# Reading a nanobody interface with gamma-glutamylcyclotransferase

The target is a bacterial gamma-glutamylcyclotransferase: MKYFAYGSNMSVARLQERVPGAIPKGLFTLKGHSLKFHKVSNDGSGKCDCQFTGNCKDDVFGALFEIQEEDEAKLDRFEGYVHGYDKKTVTVSNCKDESFKAIMYFATKTDPSLQPYSWYMHHVIYGATEIGVPDDYLEFLRSVKCIDDPNTKREKRELAIYGSDTVDPIENL

The starting binder is a nanobody (VHH): QVQLVESGGGLVQAGGSLRLSCAASGFTYRIVLDAWYRQAPGKEREWVAAIIVNSGSTKYADSVKGRFTISRDNAKNTVYLQMNSLKPEDTAVYYCYVFSREPYWGQGTQVTVSA

A model of the two together, with the target as the first chain:
């Protein structure tokens, strides 16, 4: 089954810790939606939401993953399904005119005053870079105001999956 | 000019071993993940194993756990599948899969396991 990730789960390393065997299928676009950082989370920060707008000029870029059908329940637990996120089926497309139906999570509890933690934005930017989102979209992500997590142990744990190698992929234009 | 060069397939008796290789070249962006897939005649292509390049983390399909090992030589941009204790049901065309901003597929190499 297909899963569309537009937030921190665009990072292959992060997603595979939660859903082993998730295989990236590349960059896809969801039309009629806008990326927000206003989803209420238990840690007091804002998380990504893919907000339906119905405007054909609004796009969200994300990673399409192939996952096993039995792994949907694991993904539901990690996304907090019914506890701040719900899920729907969407149609996503790429620049090669390939289209797929995929599950996607969207926020049911929002607060526009919330800001994401810097470690959360690190996951989002890392994943967005891995799949090669457009440069202006990546610039937008880098411009998002974020805050330091007062829980420094959580920040270290979250970023440990990248190790000491590189947090930014090598880009060649 | 992306190239994936697969090798190491062939005919082997049950209980035997083979090592598949896939040498990757011509990539503009770093390789994020390597995987192996296989397709038996009249069946759907199935995932076998994957490795995340940065962390070295590996994952396997249940049907091959304990028998197959995926590994990578980062200096050569080459991924390997060591296949031990081969069974007739492992007979398939094996495909190299490389993810670097988008998916890339090898041409496939035949593995045949005789009883």
């Amino acid at each position: 089954m297909k899963y569309f990730a537009y937030g921190s789960n665009m990072s292959v390393a992060r997603l595979q810790e939660r859903v082993p065997g998730a295989i990236p299928k590349g960059l896809f676009t969801l039309k009629g939606h806008s990326l927000k950082f206003h989803k209420v989370s238990n840690d007091g920060s804002g998380k990504c939401d893919c907000q339906f707008t119905g405007n054909c000029k609004d796009d969200v870029f994300g990673a399409l993953f192939e996952i096993q059908e039995e792994d949907e329940a694991k993904l539901d637990r990690f996304e907090g399904y019914v506890h701040g996120y719900d899920k729907k089926t969407v149609t996503v497309s790429n620049c090669k005119d390939e289209s797929f139906k995929a599950i996607m999570y969207f926020a049911t509890k929002t607060d526009p005053s919330l800001q994401p933690y810097s470690w959360y934005m690190h996951h989002v930017i890392y994943g967005a870079t891995e799949i090669g989102v457009p440069d202006d979209y990546l610039e937008f992500l880098r411009s998002v105001k974020c805050i330091d997590d007062p829980n420094t142990k959580r920040e270290k744990r979250e970023l440990a999956i990248y190790g000491s190698d590189t947090v930014d992929p090598i880009e060649n234009l | 000019q992306v190239q994936l060069v697969e090798s190491g397939g062939g005919l082997v008796q049950a209980g035997g071993s083979l090592r598949l290789s896939c040498a990757a070249s011509g990539f503009t962006y770093r390789i994020v993940l390597d995987a192996w897939y296989r397709q038996a005649p009249g069946k759907e292509r199935e995932w076998v194993a994957a490795i995340i390049v940065n962390s070295g983390s590996t994952k396997y399909a249940d049907s091959v756990k304990g028998r197959f090992t995926i590994s990578r030589d980062n200096a050569k941009n080459t991924v390997y599948l060591q296949m031990n204790s081969l069974k007739p049901e492992d007979t398939a065309v094996y495909y190299c899969y490389v993810f670097s901003r988008e998916p890339y597929w090898g041409q496939g190499t035949q593995v045949t396991v005789s009883a």

Residues are numbered sequentially along each chain, without an antibody numbering scheme. The site on the target spans helical residues such as V12, Q16, E130 and I131, a strand running from I23 to L27, and loop residues including P20, K96 and P169.

None of these binders has been made or tested; all structures and binding effects are computed. Each variant is compared with the parent sequence, meaning the best design up to that point.

## 1. F99K

In the F99K variant, the predicted interaction with the target is greatly weakened. The parent's F99, in CDR3, rests against target P24 and G26, whereas the variant has no reliable docking position. A flat ring can lie over proline and glycine, and a flexible, charged lysine is probably a poor substitute.

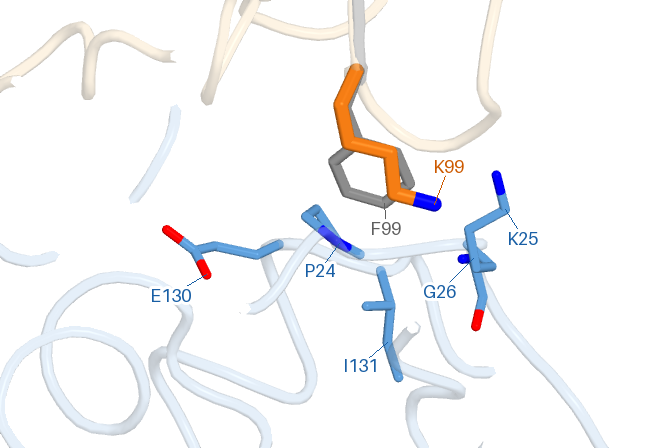
F99K overlaid on the parent's pose near target P24, G26 and I131, with the old side chain gray, the new one orange and target residues blue. The close-ups each come from a single predicted structure, whose polar contacts are dashed; the description keeps to bonds found in a majority of the models.

## 2. Y97R and R101Y

With Y97R and R101Y, both in CDR3, predicted binding falls far below the parent's. Y97 normally lies against target I23 and hydrogen-bonds to the P24 backbone, while R101 leans on target I131 and G132. The variant cannot be placed with confidence, and either replacement could be responsible.

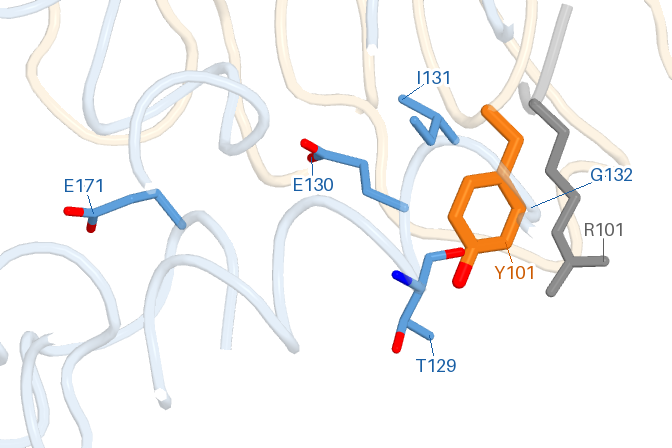
R101Y beside target E130, I131 and G132.

## 3. K59R and F99I

What K59R and F99I do, according to the prediction, is sharply reduce binding. In the parent, CDR2's K59 touches target P20 and F99 covers target P24 and G26; in the variant, no dependable complex emerges. Arginine keeps lysine's charge, so the lost ring is the likelier suspect, though the two effects are not separated.

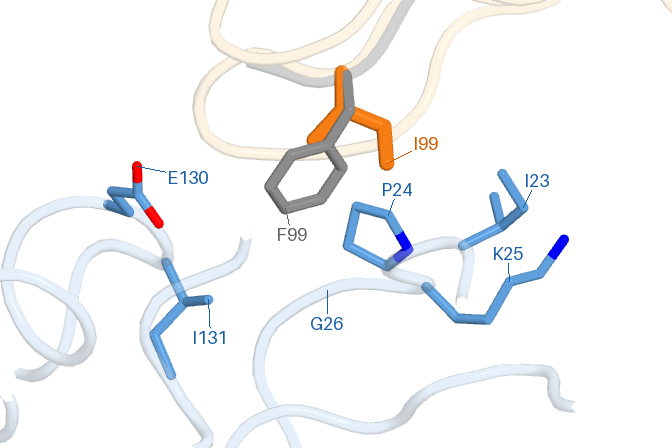
F99I overlaid on the parent's pose near target P24, K25 and G26.

## 4. R30P

Following R30P, the target is expected to be bound about as well as by the parent. R30, in CDR1, forms a salt bridge with target E130 and touches P169, while proline makes no lasting contact. That ion pair apparently adds little, perhaps because water competes for both charges.

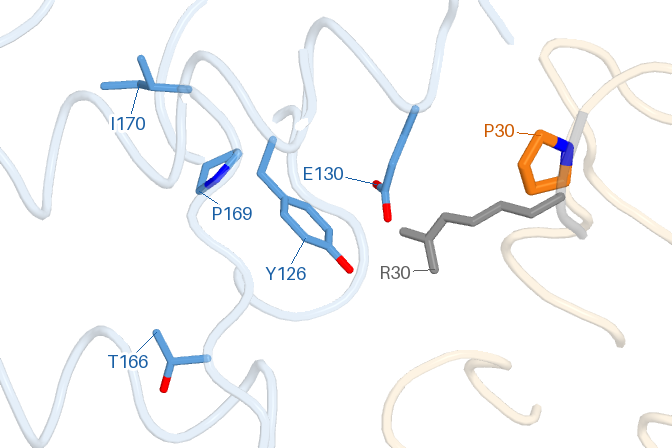
R30P near target E130 and P169.

## 5. R30P and V32P

Predicted binding strength for the R30P and V32P variant is lower than the parent's. Position 30 again loses its contacts. Nearby in CDR1, valine at 32 touches target V12 and E130, but proline reaches only E130. Since R30P alone is neutral, the cost probably comes from V32P or from having two prolines constrain one loop.

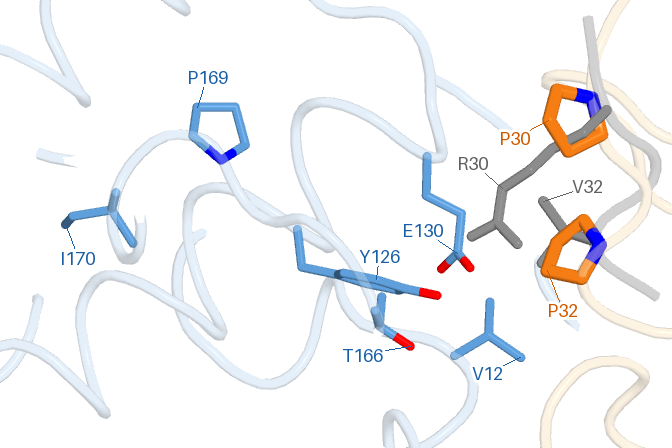
R30P and V32P near target V12, E130 and P169.

## 6. R101T

The modelled effect of R101T is reduced engagement with the target. Arginine at this CDR3 position spans target I131 and G132, while the shorter threonine touches only I131. New contacts from binder R30 to target L173 and binder N54 to the target's Y162 backbone do not compensate. Arginine's reach seems useful here, even without a salt bridge.

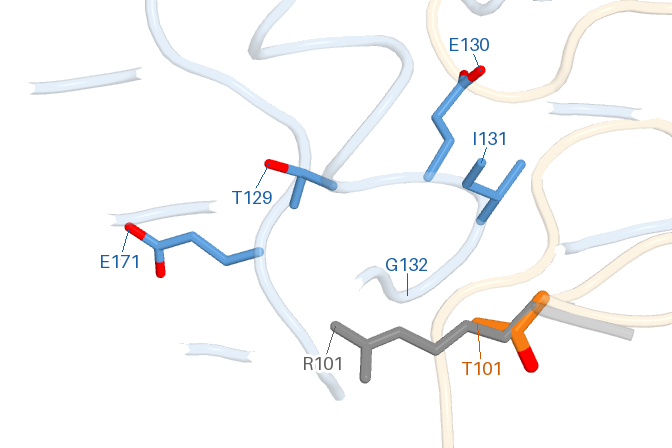
R101T beside target I131 and G132.

## 7. I52L and N54K

In the I52L and N54K variant, the predicted interaction is strengthened. Both positions sit in CDR2. Isoleucine at 52 rests on target Q16, whereas leucine meets V12 and A13, a more natural nonpolar match. Position 54 trades a hydrogen bond to target Y126 for a salt bridge with D165. Binder K59 also picks up target Q16, and binder V32 loses target V12.

Either replacement could supply the gain. Both are carried into the new parent sequence.

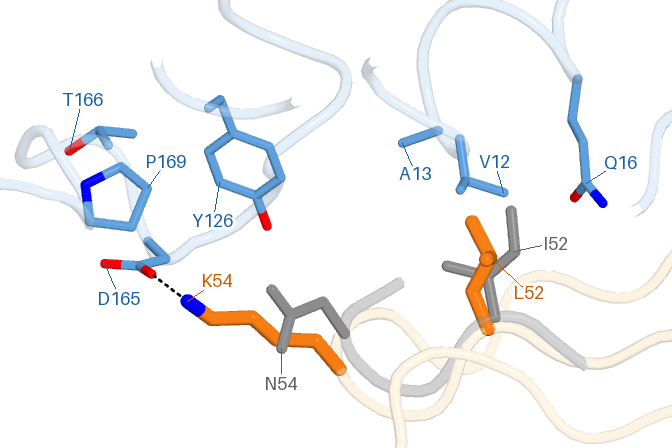
I52L and N54K among target V12, A13, Q16, Y126 and D165.

## 8. K54S

With K54S, predicted binding is about equal to the parent's. Serine only grazes target D165, so the CDR2 salt bridge disappears at little apparent cost. This points toward L52 as the source of the previous gain, although I52L is not tried alone. The parent keeps K54.

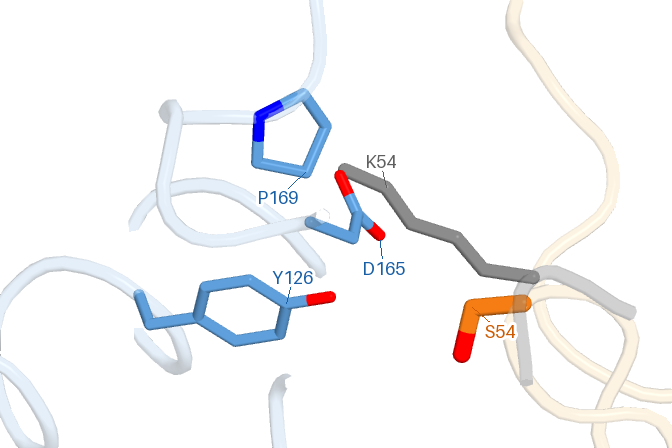
K54S near target Y126 and D165.

## 9. V32K and R101H

What V32K and R101H do in the model is severely reduce binding. In this parent, CDR1's V32 just brushes target V12 and E130, and CDR3's R101 contacts target G132. The variant finds no convincing pose. Lysine may crowd position 32, or histidine may lack arginine's reach, but the pair cannot tell us which.

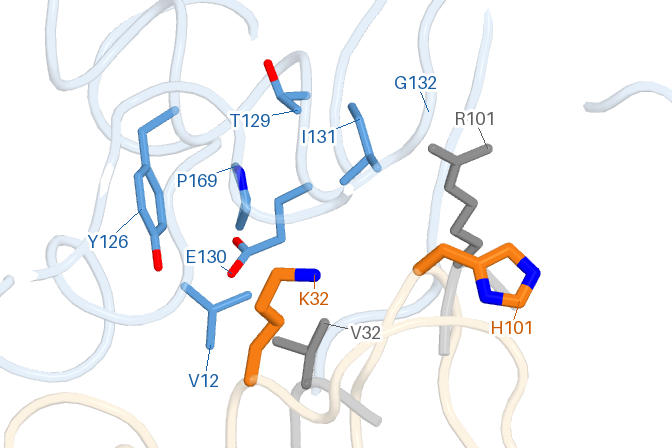
V32K and R101H near target V12, E130, I131 and G132.

## 10. Y97A and E102Q

Following Y97A and E102Q in CDR3, the target is expected to be bound far less well. Alanine gives up tyrosine's contacts with target I23 and K25 and its hydrogen bond to the P24 backbone. Neutral glutamine cannot keep E102's salt bridge and hardly reaches target K96. Contacts shift elsewhere too, with binder W47 losing target I23 and binder L52 losing target V12. Both replacements may contribute.

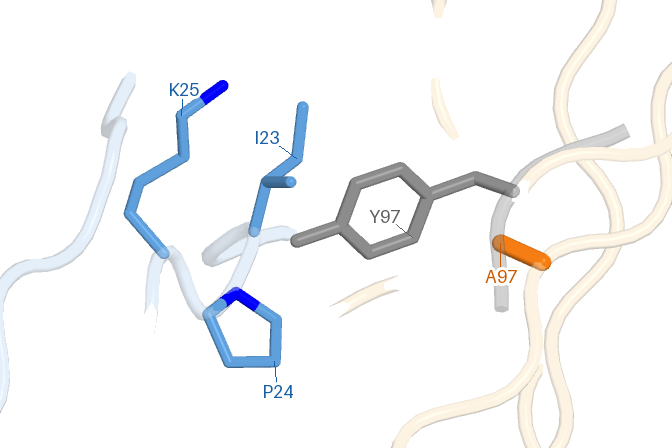
Y97A beside target I23, P24 and K25.

## 11. Y97I

Predicted binding strength for Y97I is lower than the parent's. Isoleucine is hydrophobic, yet it holds none of tyrosine's contacts with the target's I23–K25 strand, and binder L52 again loses target V12. Position 97 seems to need the ring's reach, its hydrogen-bonding hydroxyl, or both.

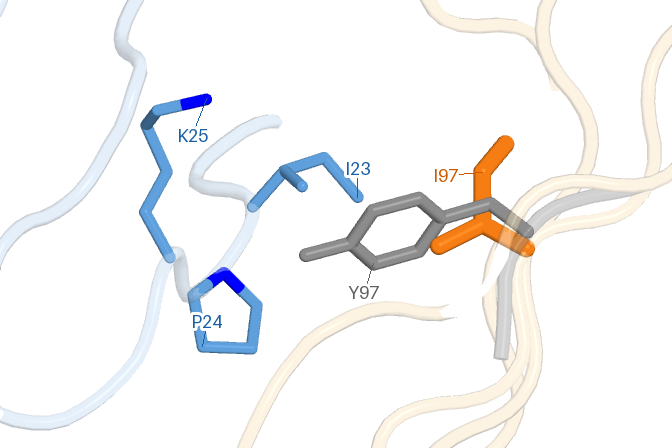
Y97I beside target I23, P24 and K25.

## 12. T58A

The modelled effect of T58A is improved engagement, and this variant becomes the parent sequence. Neither threonine nor alanine at this CDR2 position makes a stable contact with the target. A hydrogen bond appears between the binder's I31 backbone and target E171, but that is over in CDR1. The local contacts do not explain the gain, which may be an indirect effect on loop shape.

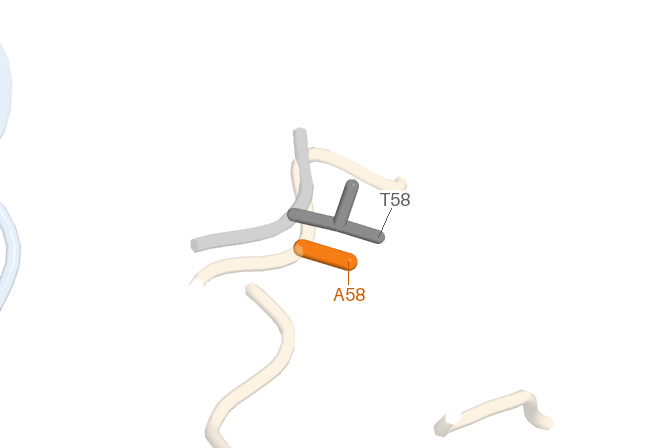
T58A, with no target residue close enough to draw.

## 13. R30P

In the R30P variant of the new parent, the predicted interaction is preserved. R30 now touches target E171 and forms a backbone hydrogen bond with target P169, which proline, lacking an amide hydrogen, cannot donate. Both contacts vanish, as does binder I31's bond to E171. That bond therefore seems unlikely to account for the benefit of T58A.

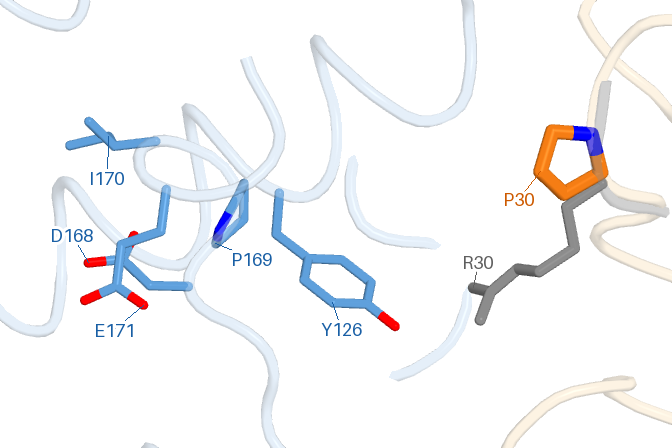
R30P near target P169 and E171.

## 14. Y29F and R30P

With Y29F and R30P together, predicted binding is again roughly equal to the parent's. Phenylalanine does not maintain Y29's contact with target I170, and binder positions 30 and 31 lose their links to target P169 and E171. This stretch of CDR1 appears to contribute little through the target's loop. Neither replacement is kept.

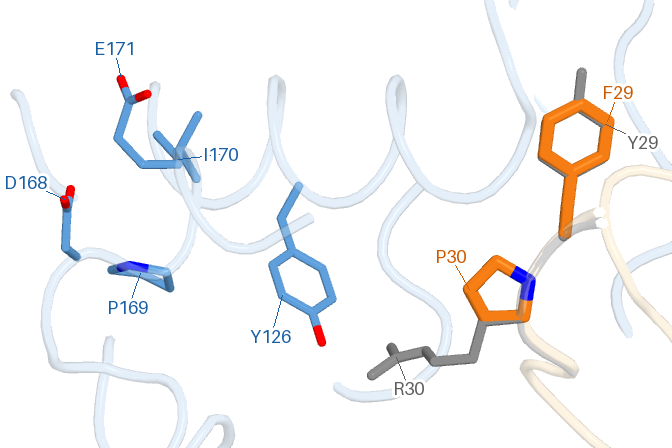
Y29F and R30P near target P169, I170 and E171.

## 15. E102D

What E102D does is leave predicted binding about where it was. Aspartate is one carbon shorter than glutamate but still forms the CDR3 salt bridge with target K96, so either acid seems to suit. Framework W47 gains a contact with target Q68, and binder I31 loses its bond to target E171. The parent keeps E102.

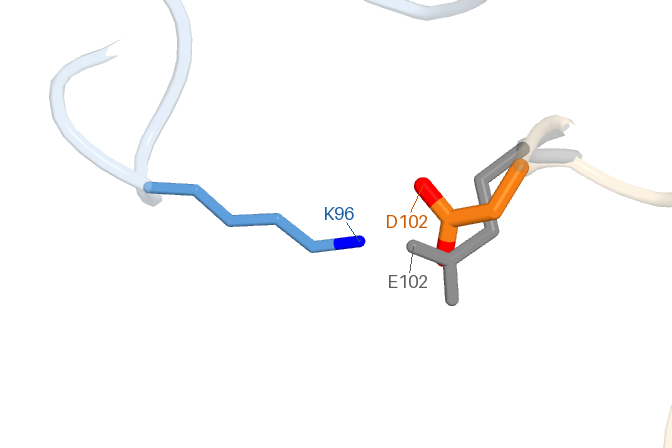
E102D beside target K96.

## 16. F99Y

Following F99Y, the target is expected to be bound less well. In this parent, F99 nestles among target P24, K25, G26 and I131, while tyrosine retains only P24 and G26. Framework Y37 also loses a hydrogen bond to target E66. The extra hydroxyl may not fit this largely nonpolar spot, suggesting that an aromatic ring alone is not enough.

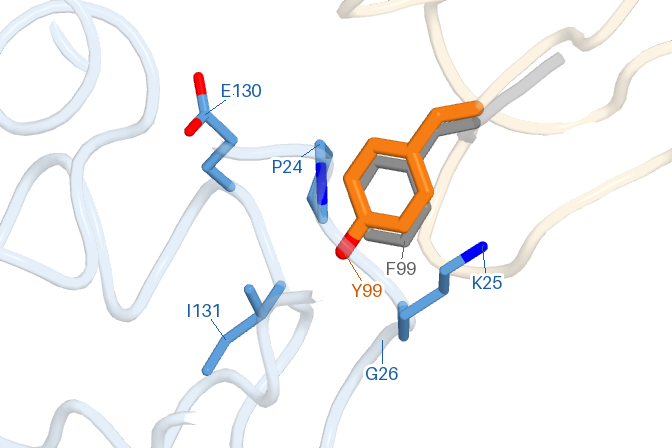
F99Y among target P24, K25, G26 and I131.

## 17. K59W and F99V

Predicted binding strength for the K59W and F99V variant is far lower than the parent's. Tryptophan at 59 exchanges target P20 for Q16, G21 and I23, while framework W47 loses target G21. Valine at 99 keeps only target P24 of phenylalanine's four partners. Losing the ring fits the other results at 99, but the bulky tryptophan may share the blame.

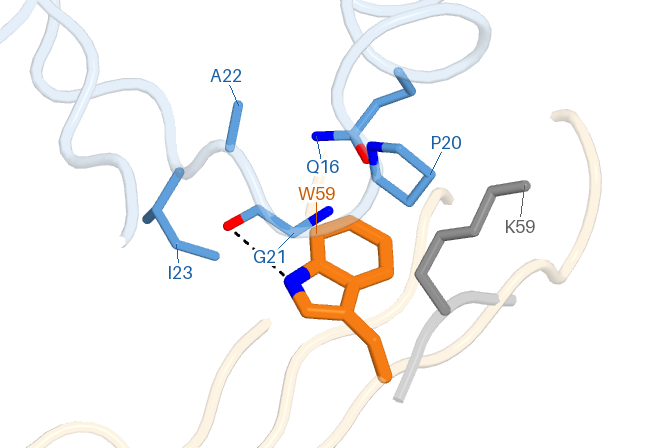
K59W near target Q16, P20, G21 and I23.

## What this target wants from a binder

The best design carries I52L, N54K and T58A, and is predicted to bind far better than the starting nanobody: QVQLVESGGGLVQAGGSLRLSCAASGFTYRIVLDAWYRQAPGKEREWVAAILVKSGSAKYADSVKGRFTISRDNAKNTVYLQMNSLKPEDTAVYYCYVFSREPYWGQGTQVTVSA

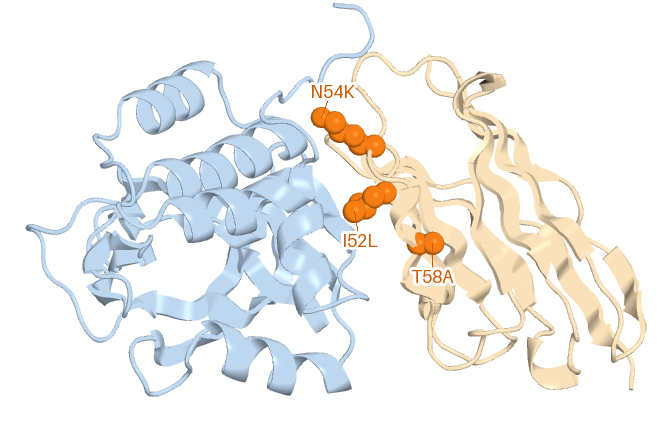
The final complex, with the target pale blue, the binder pale orange and the side chains that differ from the start as orange spheres.

The predictions favor an interface built around the target's I23–G26 strand. Binder F99 covers P24 through G26 and reaches I131, while binder Y97 lies on I23 and hydrogen-bonds to the P24 backbone. Binder L33, Y37 and W47 also contact this strand, though they are never varied.

Around that core, the predictions favor a long arginine at binder position 101 over target I131 and G132, and accept either acid at 102 opposite target K96. In CDR2, they favor alanine at 58 and probably leucine at 52, against target V12 and A13. Binder positions 29, 30 and 54 tolerate the replacements tried, despite losing contacts.

The changes to avoid, on these predictions, are replacing Y97 or F99, even with tyrosine at 99, and shortening R101. Replacements at 32 and 59 appear only in unfavorable pairs, so keeping valine and lysine there is the cautious choice.